Interviewer: The target is the ATP synthase epsilon chain from Planctomycetota, possibly a single domain of it: MPELQCIVVTPEKTLLDEQVDFVALPLYDGELGVLPGHAPMIGRLGAGELRMRIGNDVVRYYVEGGFVEVLDNVVSLVTTHAVSADELEVDEVEEELKSALAQKADSEELLEKRTREVTAARAKLRTALRAHR

The starting design is a 92-residue minibinder: SAIEEAKRETRRVLKEMPELYSAVFIVLARRYGITGEMEILKDTDELVILRLRAGGDTAVLYVYRYPDHTIFELYVSQGGREEKVVEVVQPR

In silico complex, binder last:
Amino acid sequence: MPELQCIVVTPEKTLLDEQVDFVALPLYDGELGVLPGHAPMIGRLGAGELRMRIGNDVVRYYVEGGFVEVLDNVVSLVTTHAVSADELEVDEVEEELKSALAQKADSEELLEKRTREVTAARAKLRTALRAHR
Amino acid sequence: SAIEEAKRETRRVLKEMPELYSAVFIVLARRYGITGEMEILKDTDELVILRLRAGGDTAVLYVYRYPDHTIFELYVSQGGREEKVVEVVQPR
């Protein structure tokens, strides 16, 4: 029976280790869907939604970037931060986005920081909205 | 070959995103079948030692922090034989 295993690891712990039917990955340059039998690959994760199908259930996580390896039907994500979409509060994420947009960025370093924070907050908001409606 | 790909990718992660060292350690150890709980044997500003164990097999990651660089060394011991499977020098 060909199945995928999806493993999500952060610096603190293995956050998720599940048998899944399908994984959608937020790569830096677009979304990639993975089914059993997918060719080996490694990719750079962007900030976005990790989505998995387990039977009739869809499970969503926000991931903040890192790397993904697909090898021998194992999808392994190493990421700096990940949180279940169910734990994201839309109002709180909207405030996070507003705060990031309000930052002054009068140096190249500060502009890059604001851009990263805005990009992450937008991705987190999209993830939360899909999970809650 | 799968192991050699996994080692190569581990080196890439350590060079490009060294803050993920503990996460990529777990992923590589799993390729060797070493899936136990991660143990923190030492965690100071100068030295981090992490260990994973499964049965009689172990994986150990050493992170040596020097003023101008960091060295990552990863060892796997299986069947009574120890191998340094990854070594990366990360400049500051």

How does it sit?

Designer: Its first two helices and their connecting loop lie across the target's strands. Helix 1 covers target Ile42, Phe67 and Leu71, the loop reaches target Pro11 and Thr80, and helix 2 covers target Ile7, Val9 and Val78. All structures and binding effects here are computed predictions, not experimental measurements.

Interviewer: Each trial changes the best binder so far, the parent sequence, and is compared with it. What about Val27→Tyr/Arg30→Met?

Designer: In helix 2, Val27 touches target Ser76 and Val78, while Arg30 lies against target Ile7 and forms a salt bridge with target Asp17. The pair is predicted to be harmful, and no reliable pose emerges. Crowding or the lost charge could be responsible.

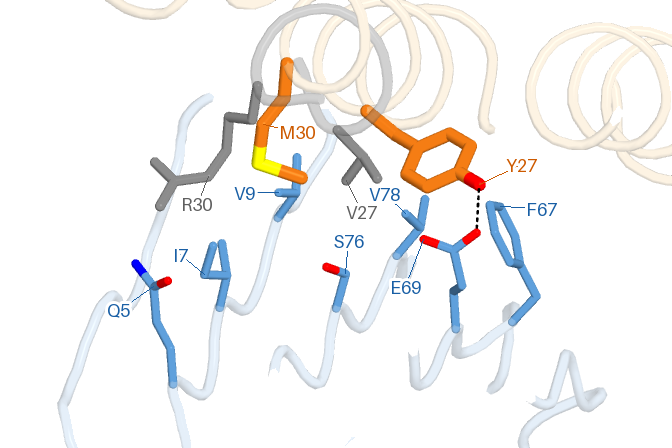
Val27→Tyr/Arg30→Met, with old side chains gray, new ones orange, and target residues including Ile7, Ser76 and Val78 blue. Dashes in these pictures mark polar contacts in a single prediction; the text follows the consensus of the predictions, so the two can differ.

Interviewer: And Ala23→Ile, in the same helix?

Designer: Ala23 nestles against target Val9, Thr10 and Val78. Predicted affinity decreases sharply, and the binder's placement becomes uncertain. A branched side chain probably needs more room than this spot offers.

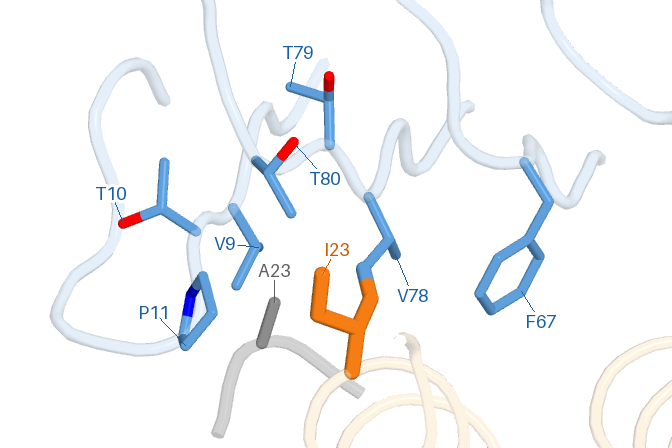
Ala23→Ile beside target Val9, Thr10 and Val78.

Interviewer: What does Met17→Tyr do?

Designer: This loop methionine rests on target Arg44, Gly66 and Phe67. The change is predicted to be damaging, with no dependable pose. A rigid ring may fit less readily than a flexible chain.

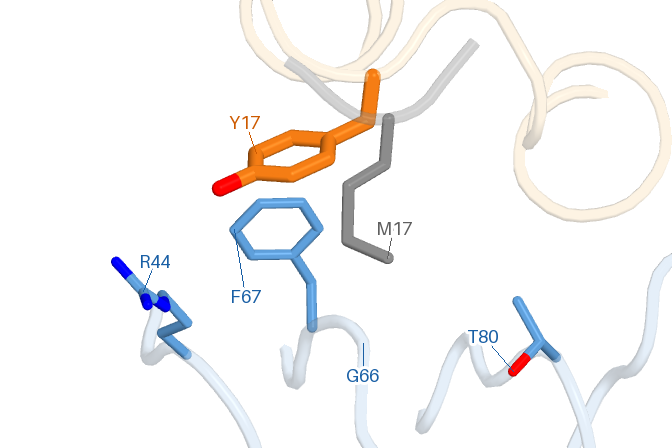
Met17→Tyr with target Arg44, Gly66 and Phe67.

Interviewer: How about Arg12→Ile/Leu52→Ile?

Designer: Arg12, in helix 1, touches target Phe67, while Leu52, in the binder's second strand, has no consistent target contact. The modelled interface improves greatly, and both changes enter the parent sequence. Binder Ile12 meets target Ile42 as well as Phe67, and binder Glu5 now reaches target Leu71. A nonpolar residue plausibly suits this hydrophobic patch. Binder Ile52 still lacks a steady contact, but neither change is tried alone, so the credit cannot be divided.

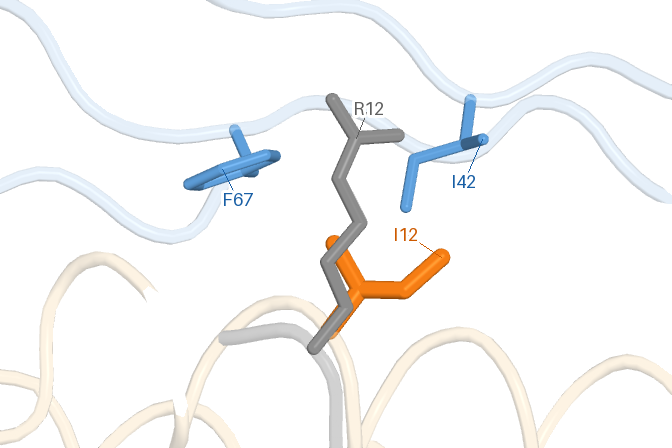
Arg12→Ile with target Ile42 and Phe67.

Interviewer: What happens with Met17→Val/Leu20→Glu in the loop?

Designer: Here Met17 contacts target Gly66 and Phe67, and Leu20 sits among target Pro11, Val78, Thr79 and Thr80. Predicted affinity decreases steeply, leaving no trustworthy pose. Burying a charge in leucine's place is a likely cost, though the shorter valine may contribute.

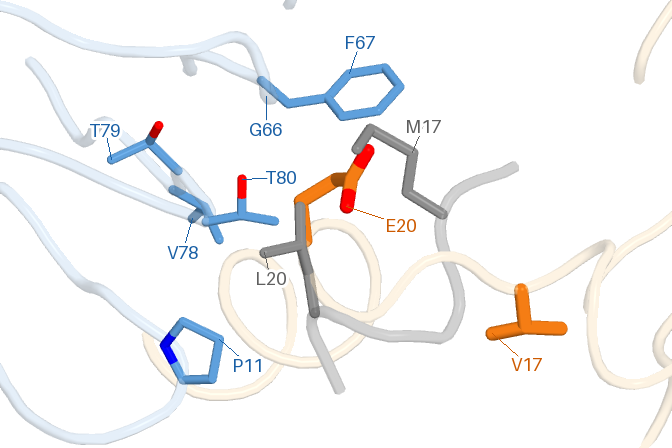
Met17→Val/Leu20→Glu near target Pro11, Phe67 and Val78.

Interviewer: And Ile26→Arg?

Designer: Ile26, in helix 2, leans on target Val9. This is predicted to be very harmful, and the binder cannot be placed with confidence. Charged arginine is presumably a poor partner for that nonpolar side chain.

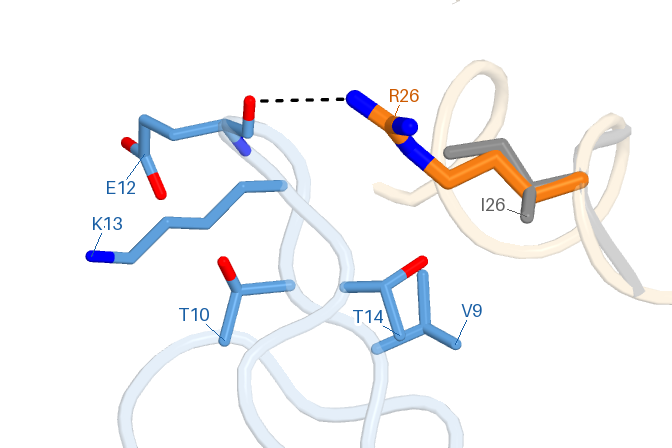
Ile26→Arg near target Val9, Lys13 and Thr14.

Interviewer: What about Ala2→Leu?

Designer: At the start of helix 1, Ala2 only grazes target Leu71 and Asp72. The change is predicted to be harmless but brings no gain, so alanine stays. Leucine contacts both more fully, which shows that added contact need not mean a better design.

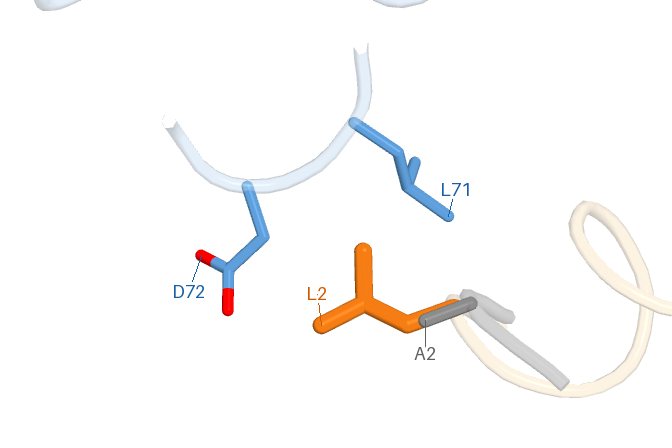
Ala2→Leu beside target Leu71 and Asp72.

Interviewer: How does Leu20→Asn/Arg31→Ile fare?

Designer: Leu20 occupies its site between target Pro11 and Val78 through Thr80. Arg31, in helix 2, lies against target Leu71 and hydrogen-bonds to its backbone. The pair is predicted to be severely damaging, with no reliable pose. Asparagine offers less hydrophobic surface and isoleucine's side chain cannot hydrogen-bond, so either could matter.

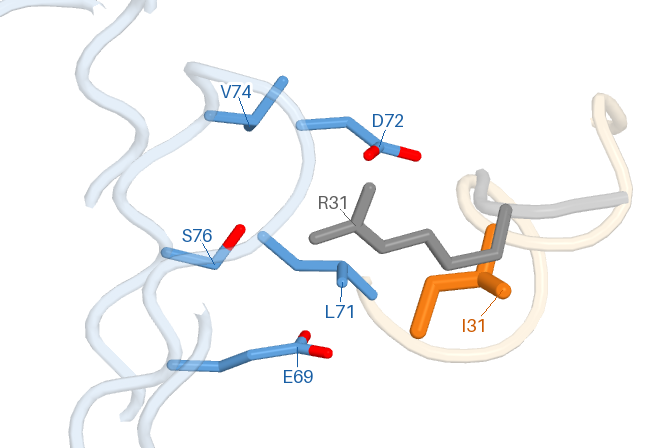
Arg31→Ile, with the variant laid onto the earlier design's pose, near target Glu69 and Leu71.

Interviewer: And Glu5→Met?

Designer: Glu5, in helix 1, touches target Leu71. Predicted affinity increases, and Met5 joins the parent sequence. It keeps that contact and adds target Pro40, Met41 and Ile42, probably because a flexible nonpolar chain can spread over this patch. Elsewhere, binder Ala2 settles against target Leu71 and binder Val13 against target Val78, while binder Ile12 loses target Ile42.

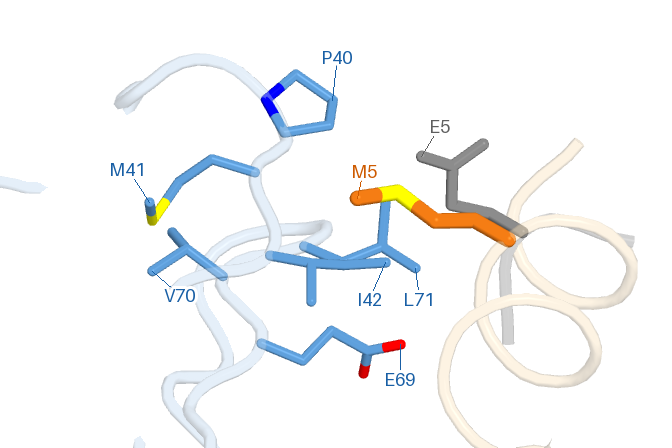
Glu5→Met with target Pro40, Met41, Ile42 and Leu71.

Interviewer: What does Leu20→Ala do?

Designer: Leu20 still touches target Pro11, Val78, Thr79 and Thr80. The modelled interface deteriorates badly, and no pose is convincing. This single change suggests that leucine's bulk matters, since alanine is nonpolar too but would fill less of the site.

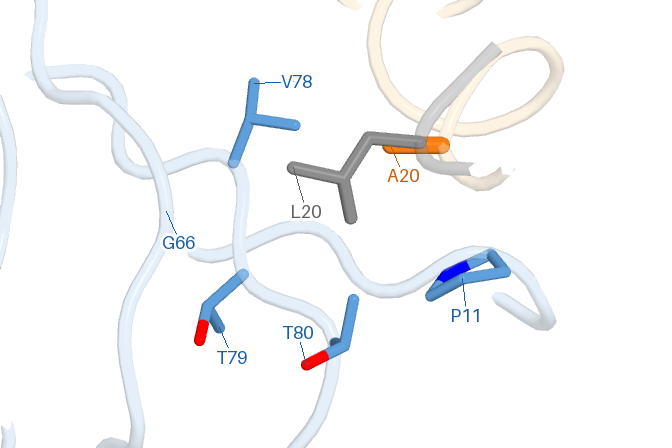
Leu20→Ala among target Pro11, Val78, Thr79 and Thr80.

Interviewer: How about Ser22→Glu?

Designer: Ser22, early in helix 2, hydrogen-bonds to the backbone of target Pro11. The change is predicted to be highly damaging. Glutamate still touches that proline but loses the bond, probably because it lacks serine's hydroxyl donor.

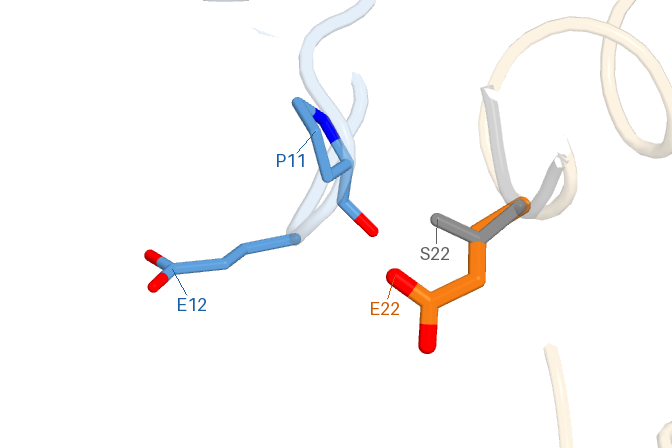
Ser22→Glu beside target Pro11 and Glu12.

Interviewer: And Arg31→Met?

Designer: In this parent sequence, Arg31 forms a salt bridge with target Glu69, besides touching target Leu71 and bonding to its backbone. Predicted affinity decreases. Methionine merely brushes that leucine, suggesting that a long chain needs arginine's charged, hydrogen-bonding tip to be useful here.

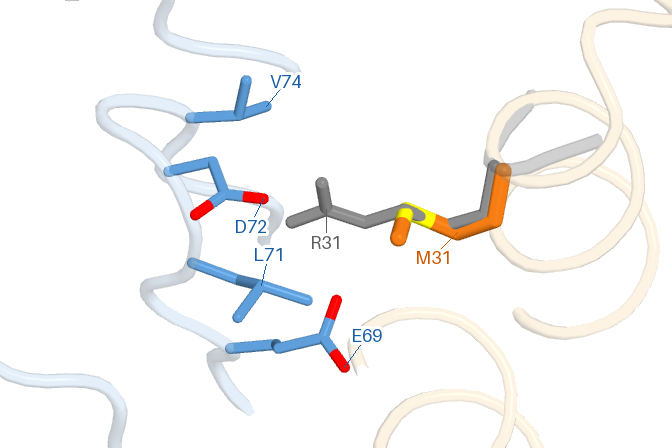
Arg31→Met with target Glu69 and Leu71.

Interviewer: What about Ala23→Asp?

Designer: Ala23 remains tucked against target Val9, Thr10 and Val78. The modelled interface deteriorates severely, and the pose is uncertain. Aspartate would bring a charge between two valines. Since nonpolar isoleucine also fares badly here, limited space is probably the shared problem.

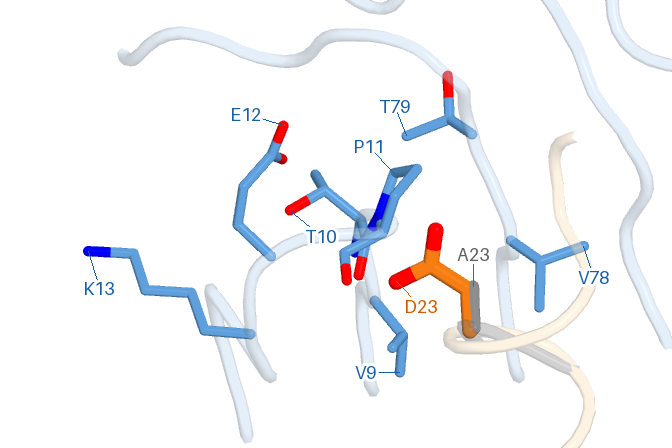
Ala23→Asp, with the variant laid onto the earlier design's pose, near target Val9, Thr10 and Val78.

Interviewer: What does Met17→Tyr do in the current parent sequence?

Designer: Met17 again lies against target Arg44, Gly66 and Phe67. The change is predicted to be strongly harmful. Of those partners, tyrosine keeps only Phe67. Binder Val13 and Ala23 also lose target Val78, and binder Glu16 loses target Phe67, so the ring seems to disturb the surrounding fit.

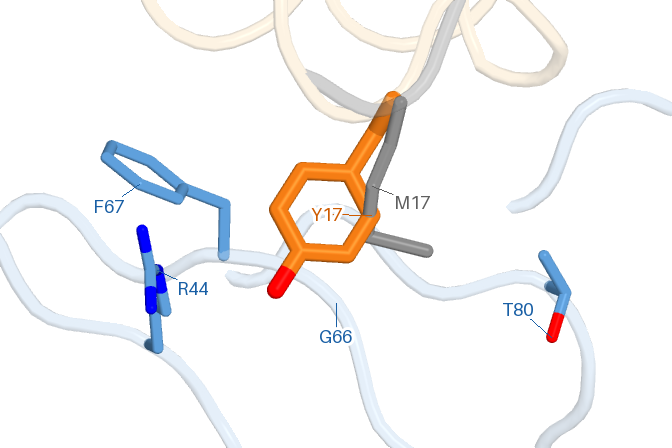
Met17→Tyr beside target Arg44, Gly66 and Phe67.

Interviewer: How does Arg30→His fare?

Designer: Arg30 rests on target Ile7 and pairs with the negative charge of target Asp17. Predicted affinity decreases. Histidine keeps the Ile7 contact and hydrogen-bonds to target Gln5, but the salt bridge disappears, and binder Met17 loses target Arg44. The new bond apparently does not make up for arginine's reach and positive charge.

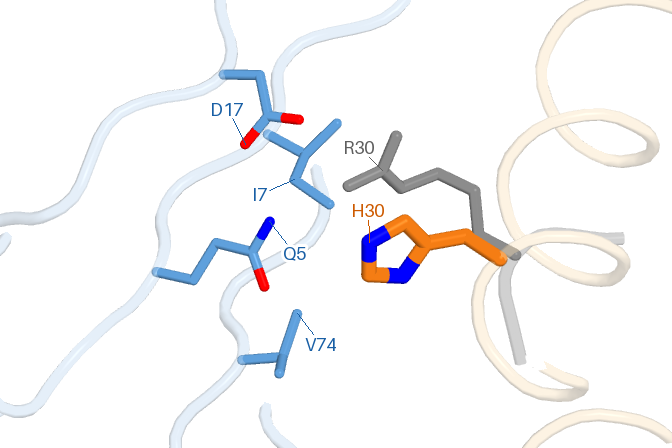
Arg30→His with target Gln5, Ile7 and Asp17.

Interviewer: And Glu19→Trp?

Designer: Glu19, in the loop, has only faint contact with target Pro11 and Thr80. The change is predicted to be very damaging, and no dependable pose results. Those light contacts do not explain so large an effect.

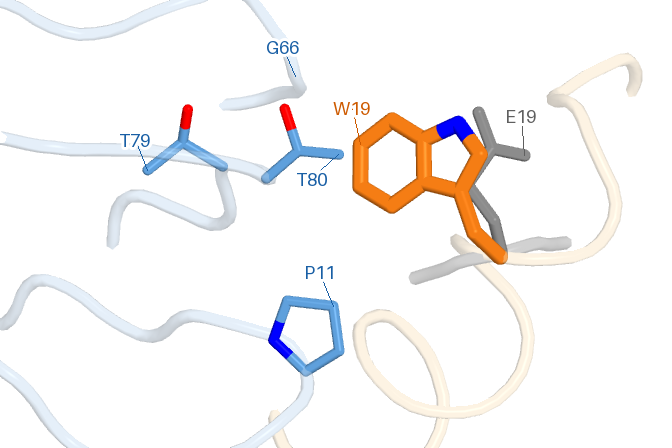
Glu19→Trp near target Pro11 and Thr80.

Interviewer: What happens with Glu9→Phe?

Designer: Glu9, in helix 1, touches target Ile42 and Glu69, which puts two negative charges close together. The change is predicted to be highly advantageous, and Phe9 enters the parent sequence. Its ring contacts target Ile42, Phe67, Val68 and Glu69. Binder Ile12 regains target Ile42, while binder Met17 loses target Arg44. The gain probably comes from both removing the repulsion and covering more hydrophobic surface.

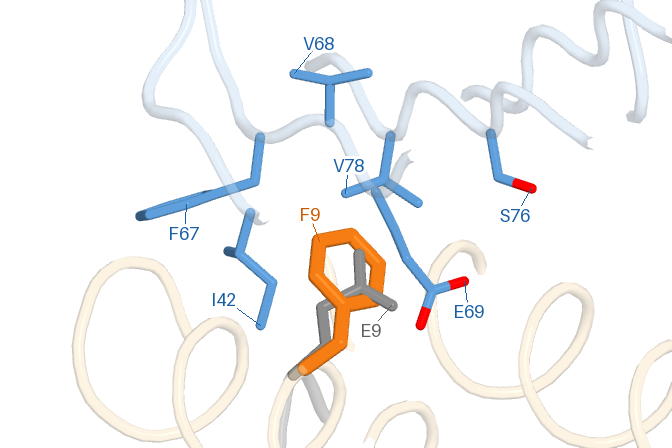
Glu9→Phe with target Ile42, Phe67, Val68 and Glu69.

Interviewer: Which design ranks best overall?

Designer: The one carrying Glu5→Met/Glu9→Phe/Arg12→Ile/Leu52→Ile. It is predicted to be far better than the start, and its interface is modelled with confidence. Its sequence is: SAIEMAKRFTRIVLKEMPELYSAVFIVLARRYGITGEMEILKDTDELVILRIRAGGDTAVLYVYRYPDHTIFELYVSQGGREEKVVEVVQPR

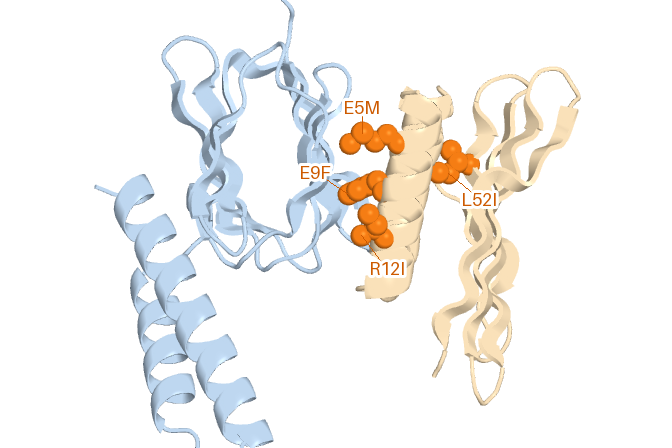
The whole final complex, with the target pale blue, the binder pale orange, and side chains that differ from the start as orange spheres.

Interviewer: So what does this target want from a binder?

Designer: The predictions favor a nonpolar face on helix 1, with binder Met5, Phe9 and Ile12 covering the patch around target Ile42, Phe67 and Leu71. Single changes support the first two, while Ile12 is supported only as part of a pair. In the loop, they favor flexible Met17 against target Phe67 and the hydrophobic bulk of Leu20 between target Pro11 and Val78.

On helix 2, they favor a small hydrogen-bond donor at Ser22 for the backbone of target Pro11, with tiny Ala23 and nonpolar Ile26 against target Val9. Binder Arg30 and Arg31 supply long, positive side chains for target Asp17 and Glu69 respectively.

They argue against a ring at binder position 17 or 19, a smaller or polar residue at 20, extra bulk at 23, and charge at 22, 23 or 26. They also disfavor giving up either salt bridge, or leaving an acidic residue at binder position 9 beside target Glu69.